# Side-chain swaps in a minibinder against a bacterial acyl-CoA thioesterase

The target is a bacterial acyl-CoA thioesterase.

Target sequence: MTAEPPMFSHRLRVRYAEVDAQAVVYNAHYLMYYDIALVEYLRAQGLPEPATPPEPGRDFVVKRTSLEFDAPLRLDDLFDVTCRVARLGRSSITFALTIVRAGESTPCNRGEIIWVYTDMQQRRACPIPAHLRALLLGAATTSAPARP

Starting binder sequence: MSEEDKEEIREEVILYEEEYKKAFGYNLDDPKERAMFIEYVVEEVVEDFMIFSDDVSPEEVEAFARKTIEELLNQ

Predicted structure:
Amino acid sequence: MTAEPPMFSHRLRVRYAEVDAQAVVYNAHYLMYYDIALVEYLRAQGLPEPATPPEPGRDFVVKRTSLEFDAPLRLDDLFDVTCRVARLGRSSITFALTIVRAGESTPCNRGEIIWVYTDMQQRRACPIPAHLRALLLGAATTSAPARP
Amino acid sequence: MSEEDKEEIREEVILYEEEYKKAFGYNLDDPKERAMFIEYVVEEVVEDFMIFSDDVSPEEVEAFARKTIEELLNQ
């Protein structure tokens, strides 16, 4: 059982509501594109989706999101959002994401999202459950960078 | 640094040591690979612990993580 999935990507099209008067996507919508793709990535990996906490009273919360804008998306562009687990801590997951226009190879946007597994009552980071770690570690090694 | 912080660092070291040894195939009998492995584990502990802790310096976490991984590998 060693077959590796292809690099995850999710295709979207820029919609009219997402652009400004010059038909360029307003920067806030890139977060929505990444959120959409991340949910689809979780489904593809068999990981818990939003609104389905892995354990009662514990769930992932977004700790940090950062974006780098290299080139704009325009109305009606088709683009692919890639997603991978770039880093896995005891309580945290770092996702690395990119947006690439269909037919191109250079990303026009790059994203990083850090989640922390959190006890919601105590508001404290807590260990990711072992069964989720196994799935996340498997996902990380299929997409992981070279050995450090 | 509290005893609770120390216990959390120990748990991270143990977890990363086991996972990274399996995932990356370091030859811990080779002193060069052993040193690289130790630095990788220590760096990951510091990066992860500092995501959610404001009360300790990265230098304190690094020192304790290094002591811990060295003790773990020498048993």

All structures and binding effects described here are computed predictions, and none has been measured.

Design 1. Phe52→Leu, in the binder's second helix, is computed to be highly favorable. Phe52 lies against the target's Ser91 and Ala125, whereas leucine keeps Ala125 and reaches Val116. A smaller, branched side chain probably fits this nonpolar strand surface better than a flat ring. The gain comes even though the binder's Glu33 loses its salt bridge to target Arg147. This design becomes the running best.

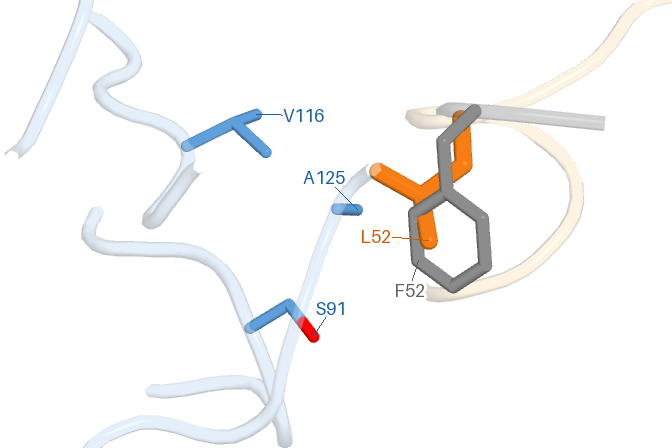
Phe52→Leu beside target Ser91, Val116 and Ala125, with the old side chain gray, the new one orange and target residues blue. Only one of the repeated predictions is pictured each time, with dashes for its possible hydrogen bonds; only those that persist from model to model count as bonds in the text.

Design 2. With Tyr16→Val/Glu19→Leu/Glu47→Gln, the modelled interaction gets much weaker. In the running best, Tyr16 hydrogen-bonds to the backbone of target Arg90, Glu19 forms a salt bridge with target Arg133, and Glu47 rests against target Arg87. The variant cannot be placed reliably on the target. Removing acids from beside arginines is a plausible cause, but the swaps cannot be judged separately. Design 1 stays.

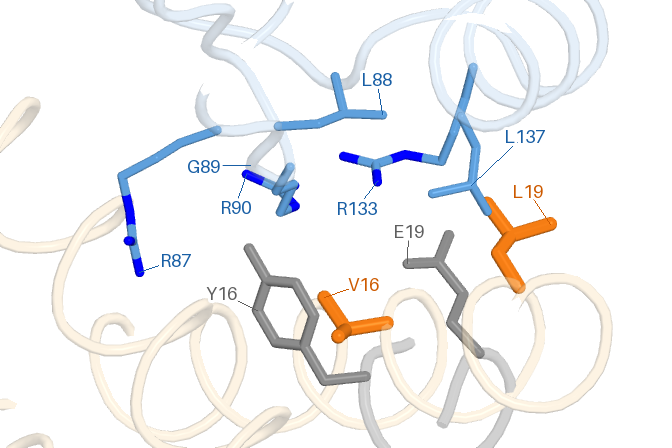
Tyr16→Val and Glu19→Leu near target Gly89, Arg90, Arg133 and Leu137.

Design 3. Tyr16→Ala/Tyr20→His/Glu47→Arg is computed to be unfavorable. Alanine gives up the hydrogen bond to the target's Arg90 backbone, and position 20 has no lasting contact with either side chain. Arg47 still touches target Arg87 but now sets one positive charge beside another. The binder settles differently, perhaps because of that repulsion or the lost ring at 16, and the swaps are dropped.

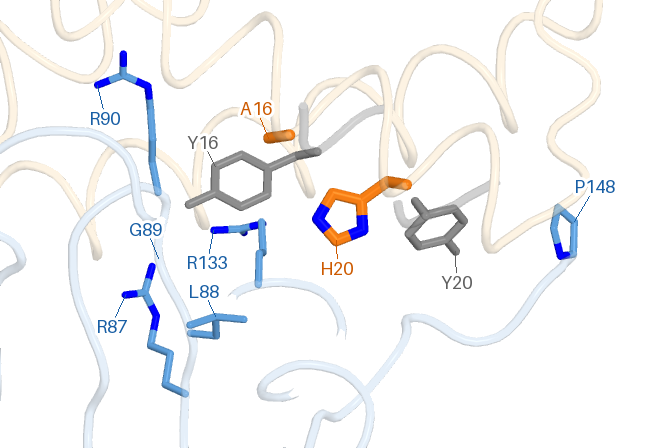
Tyr16→Ala and Tyr20→His with target Arg87, Arg90, Arg133 and Pro148.

Design 4. Glu11→Tyr, in the first helix, makes the modelled interaction far weaker. Glu11 forms a salt bridge with Arg90 in a target loop, and with a neutral ring in its place no dependable binding arrangement emerges. Because this is a lone swap, it suggests that the acid matters greatly here. The running best keeps Glu11.

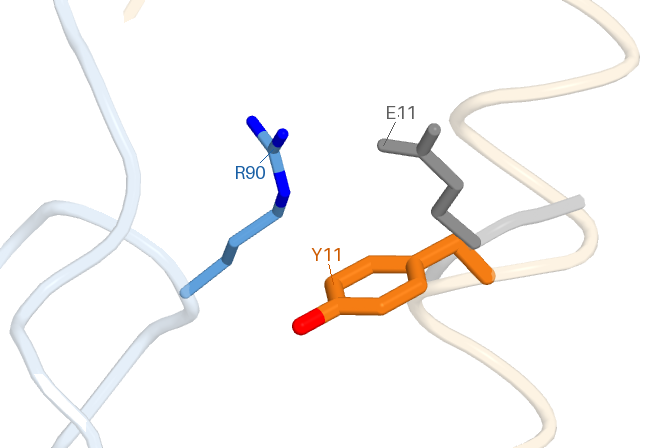
Glu11→Tyr next to target Arg90.

Design 5. Glu12→Asp leaves the modelled interaction essentially unchanged. Glu12 lies against target Arg90, and the shorter aspartate keeps that contact while adding a salt bridge. The binder's Glu8 and Glu11 already pair with this arginine, so another acidic partner may add little. The swap is not kept.

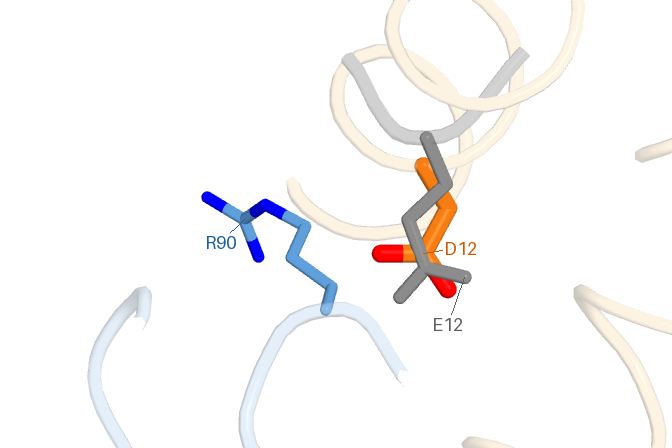
Glu12→Asp next to target Arg90.

Design 6. The combination Glu8→Met/Phe24→Tyr/Asp48→Leu is computed to be very unfavorable. Before the swaps, Glu8 pairs with target Arg90 and Phe24 leans on target Arg147 and Pro148. Asp48 both bridges to target Arg87 and hydrogen-bonds to the Arg90 backbone. Methionine and leucine can supply none of these polar links, which may be why the variant has no trustworthy placement. The tyrosine's own effect is unknown, and Design 1 stands.

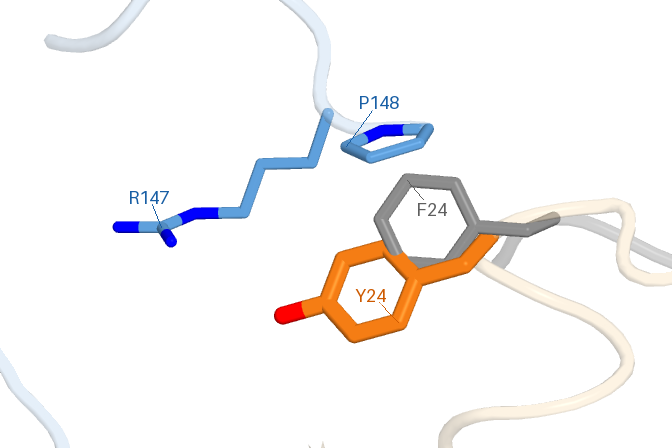
Phe24→Tyr, with the variant laid onto the earlier design's pose, beside target Arg147 and Pro148.

Design 7. After Ile51→Asp, the modelled interaction gets drastically weaker. Ile51, in the second helix, makes a hydrophobic contact with Ile114 on a target strand, and the aspartate variant finds no convincing way to dock. A charged group probably pays heavily for shedding water against that nonpolar side chain, even on a target rich in arginine. Ile51 stays.

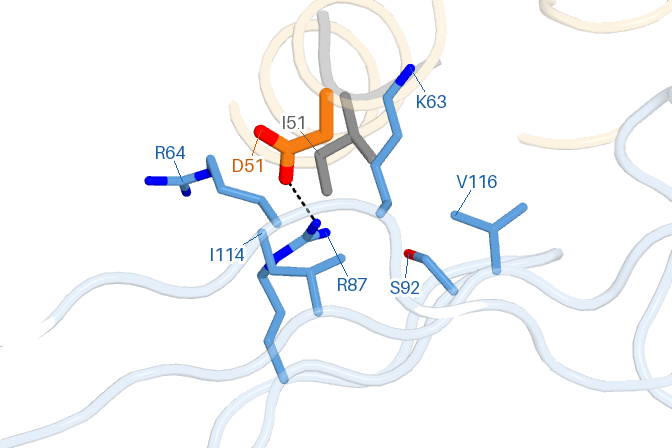
Ile51→Asp among target Lys63, Arg87, Ser92, Ile114 and Val116.

Design 8. Glu8→Asn/Ile51→Val is computed to be strongly unfavorable. Valine still touches target Ile114, but Asn8 only grazes target Arg90, where glutamate made a salt bridge. The binder's Glu44 and Asp48 also lose hydrogen bonds involving the backbone at target Arg87 and Arg90, although new contacts appear elsewhere. The lost charge, the smaller hydrophobic group or both could be responsible, and neither swap is kept.

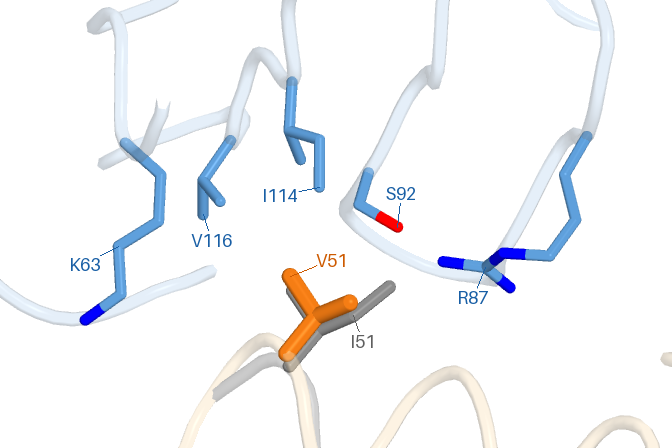
Ile51→Val among target Arg87, Ser92, Ile114 and Val116.

Design 9. The modelled interaction gets weaker with Asp48→Thr/Leu52→His. Threonine sits against target Arg87 and Gly89 but lacks the aspartate's salt bridge and backbone hydrogen bond. The more polar histidine retains target Ala125 and lets go of Val116. The binder repositions and its first helix gains new hydrogen bonds, which apparently do not make up for the losses. Design 1 remains the running best.

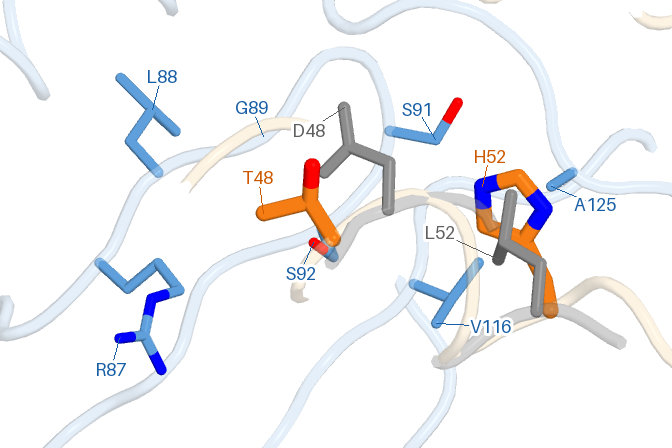
Asp48→Thr and Leu52→His with target Arg87, Gly89, Val116 and Ala125.

Design 10. Glu19→Tyr/Leu52→Phe is computed to be unfavorable by a wide margin. It removes the acid that pairs with target Arg133 and restores the original ring where leucine meets target Val116 and Ala125. The variant's position on the target is uncertain. Design 1 suggests that phenylalanine accounts for some of the loss, and the missing salt bridge may add to it. Both swaps are discarded.

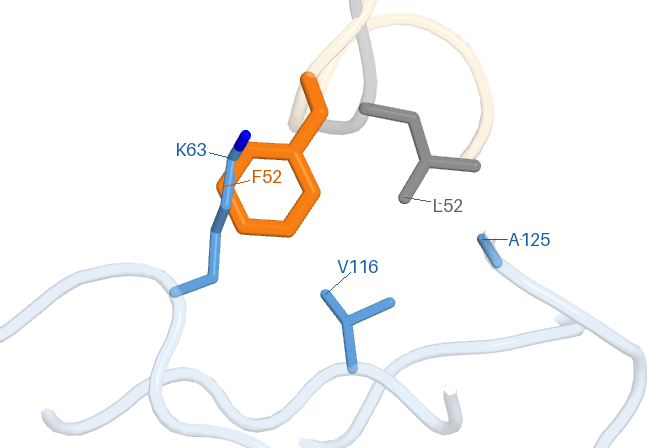
Leu52→Phe, with the variant laid onto the earlier design's pose, near target Lys63, Val116 and Ala125.

Design 11. Met36→Leu/Leu52→Tyr gives a weaker modelled interaction. Position 36 has no persistent target contact before or after. Tyr52 touches target Ser91 and Ala125 and misses Val116, just as the starting phenylalanine did. This supports the idea that rings fit the site less well than leucine, though an effect from Leu36 cannot be excluded. The running best is unchanged.

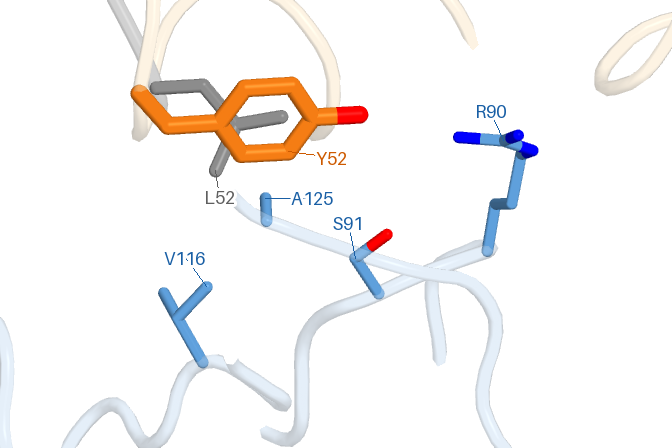
Leu52→Tyr beside target Ser91, Val116 and Ala125.

Design 12. Glu4→Arg/Leu15→Phe, both in the first helix, is computed to be favorable. Phe15 contacts target Arg90 and Arg133, as leucine did, and an aromatic face may suit their flat, charged ends better. The binder's Glu12 gains a salt bridge to Arg90, and Tyr16 now rests against that residue too. Arg4 replaces a glutamate that had no stable contact in the running best and brings a like charge near target Arg124, which offers no obvious benefit. Neither swap is tested alone, and both pass into the new running best.

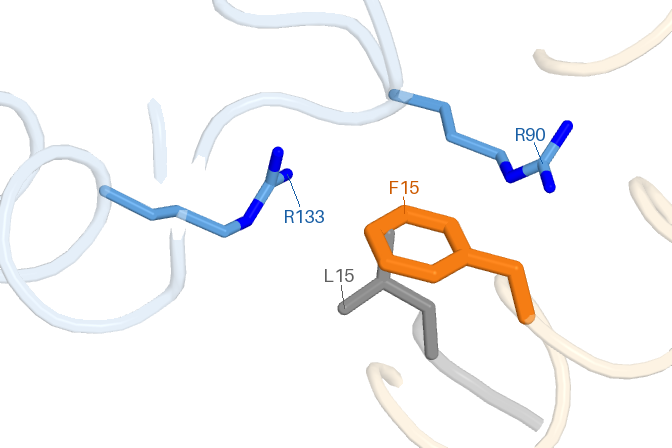
Leu15→Phe with target Arg90 and Arg133.

Design 13. With Ala23→Leu/Asp48→Ala, the modelled interaction gets sharply weaker. Ala23 only brushes target Pro145, and leucine holds no contact there. Ala48 hardly reaches target Arg87, giving up both that salt bridge and the hydrogen bond to the Arg90 backbone. The binder's Glu19 also parts from target Arg133. Losing Asp48 is the likelier cause, though it is not isolated, and Design 12 stays.

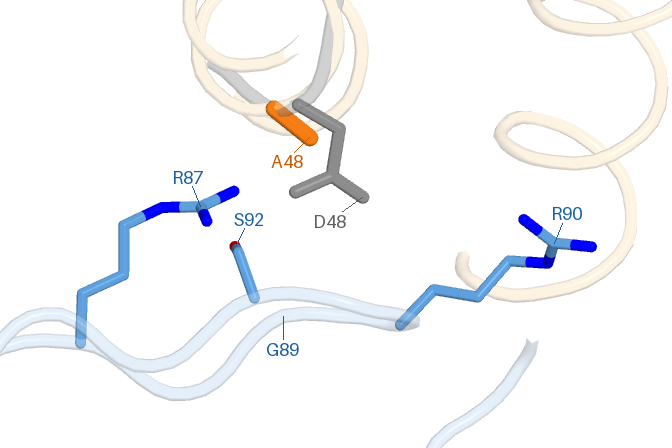
Asp48→Ala near target Arg87, Gly89, Arg90 and Ser92.

Design 14. Tyr16→Asp/Tyr20→Trp is computed to be very unfavorable. Trp20 settles against target Pro145, which tyrosine scarcely reached. Asp16, however, loses the tyrosine's packing and hydrogen bond at target Arg90, and the salt bridge from the binder's Glu19 to target Arg133 disappears. Position 16 may need bulk to reach the loop, something a negative charge cannot replace. The pair is not kept.

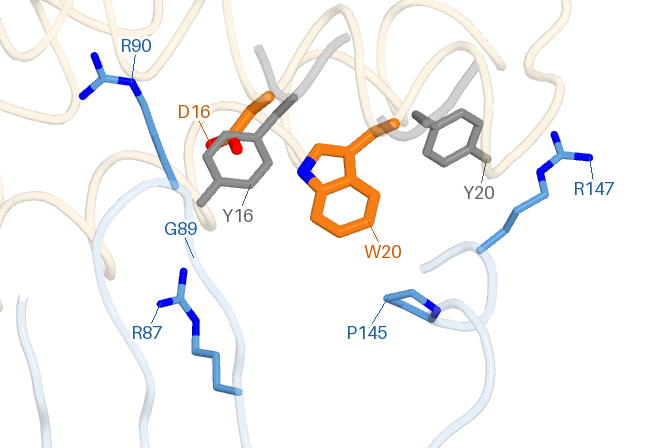
Tyr16→Asp and Tyr20→Trp with target Arg87, Gly89, Arg90 and Pro145.

Design 15. Val13→Ala weakens the modelled interaction. Neither side chain has a lasting contact with the target, so direct contacts do not explain the result. Elsewhere the binder's Glu19 loses target Arg133, while Tyr16 and Glu47 gain polar links to target Arg87. Valine may help position the first helix within the binder, and it is retained.

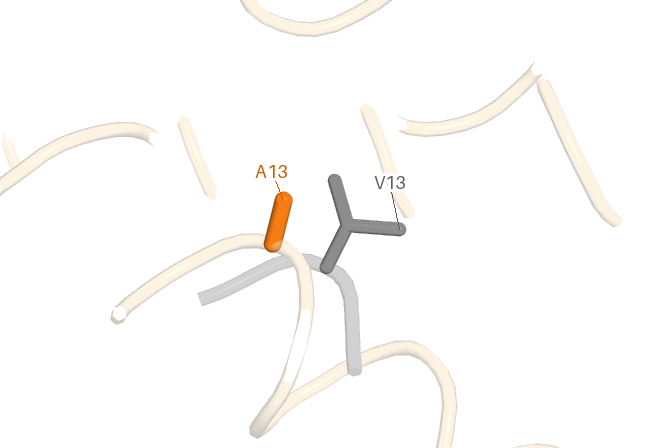
Val13→Ala, with no target residue close enough to be drawn.

Design 16. For Glu11→Tyr/Glu33→Gln/Asp48→Asn, the computed effect is strongly unfavorable. Tyr11 lies against target Arg90 without the former salt bridge, and position 33 stays out of regular contact. Asn48, nearly the same shape as aspartate but uncharged, only skims target Arg87, Gly89 and Ser92, which suggests that the charge holds this position in place. Tyr11 was already costly in Design 4, so the loss cannot be pinned on Asn48. Design 12 stands.

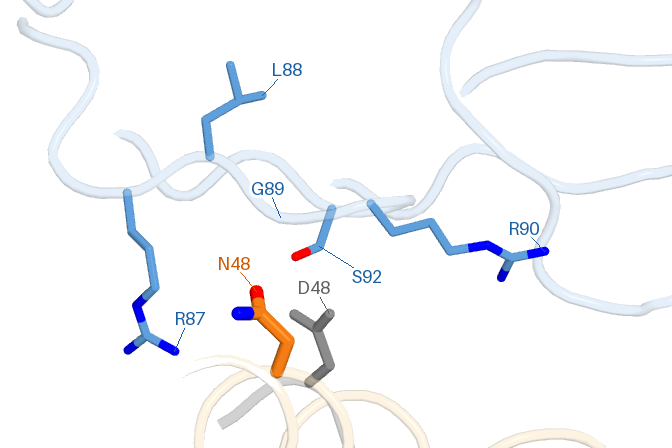
Asp48→Asn near target Arg87, Gly89, Arg90 and Ser92.

Design 17. Arg4→Trp/Phe15→Tyr/Phe24→Ile is computed to be unfavorable. Trp4 replaces the like-charge approach to target Arg124 with a packing contact, and Tyr15 keeps both its arginine neighbors while adding a hydrogen bond to target Arg133. However, the binder's Glu19 loses its salt bridge to that same arginine, and Ile24 lacks the phenylalanine's contacts with target Pro145 and Arg147. These losses appear to outweigh the additions, and the swaps are dropped.

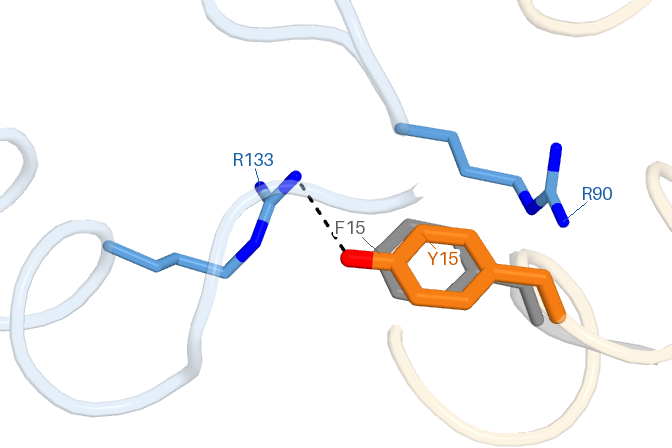
Phe15→Tyr with target Arg90 and Arg133.

Design 18. Tyr16→Trp is computed to be about neutral. Tryptophan gives up the hydrogen bond and packing at target Arg90 and lies against neighboring Gly89 instead. Glycine has no side chain, so a broad ring can come close to the backbone, which may offset what is lost. The tyrosine's hydrogen bond therefore seems replaceable. Design 12 remains the running best.

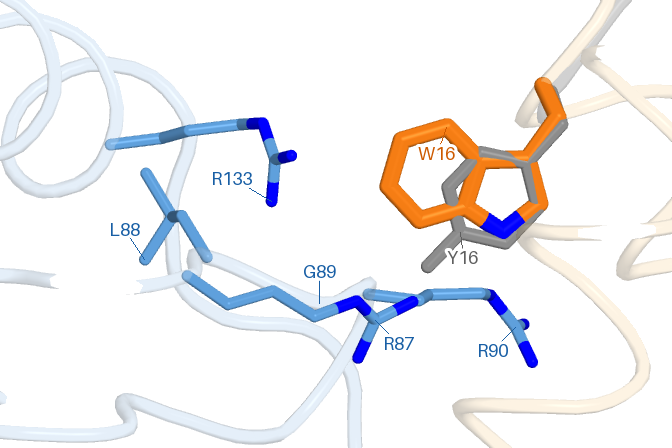
Tyr16→Trp beside target Arg87, Leu88, Gly89 and Arg90.

Design 19. With Tyr16→Trp/Glu43→Arg/Ser57→Thr, the modelled interaction gets stronger. Trp16 again trades target Arg90 for Gly89. Position 43, in the second helix, and position 57, in a binder loop, make no sustained target contact before or after. Since tryptophan alone changed little, the gain seems to require one or both of the other swaps, but the contacts do not show why. All three are carried forward.

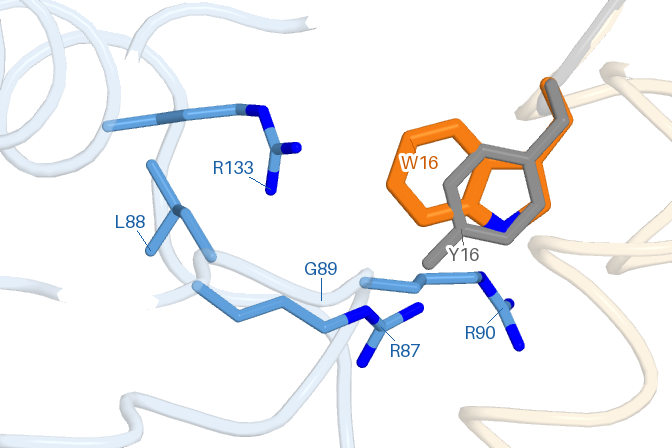
Tyr16→Trp near target Arg87, Gly89, Arg90 and Arg133.

Design 19 is the overall best, carrying Glu4→Arg/Leu15→Phe/Tyr16→Trp/Glu43→Arg/Phe52→Leu/Ser57→Thr. Its interface is modelled with confidence, and its predicted interaction is much stronger than that of the starting binder.

Final binder sequence: MSERDKEEIREEVIFWEEEYKKAFGYNLDDPKERAMFIEYVVREVVEDFMILSDDVTPEEVEAFARKTIEELLNQ

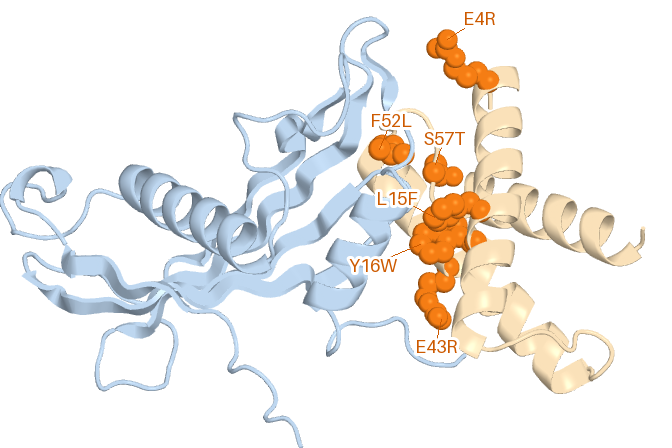
The whole final complex, with the target pale blue, the binder pale orange and the side chains that differ from the start shown as orange spheres.

Against this target, the predictions favor acids placed to meet its arginines. The binder's Glu11 and Glu12 pair with target Arg90, Glu19 with Arg133, and Glu44 and Asp48 with Arg87. The evidence is most direct for Glu11, while position 12 also tolerates aspartate. Every design that replaces Glu8, Glu19 or Asp48 fares worse, although always alongside other swaps.

The predictions also favor aliphatic side chains on the target's strands, with binder Ile51 against Ile114 and Leu52 against Val116 and Ala125. Aromatic rings appear better suited elsewhere: Phe15 against target Arg90 and Arg133, tyrosine or tryptophan at 16 along the Gly89–Arg90 loop, and Phe24 against the Pro145–Arg147 stretch. The changes they argue against are neutralizing the key acids, putting a negative charge at 51, placing a ring at 52, and shrinking position 16 or the indirectly involved Val13.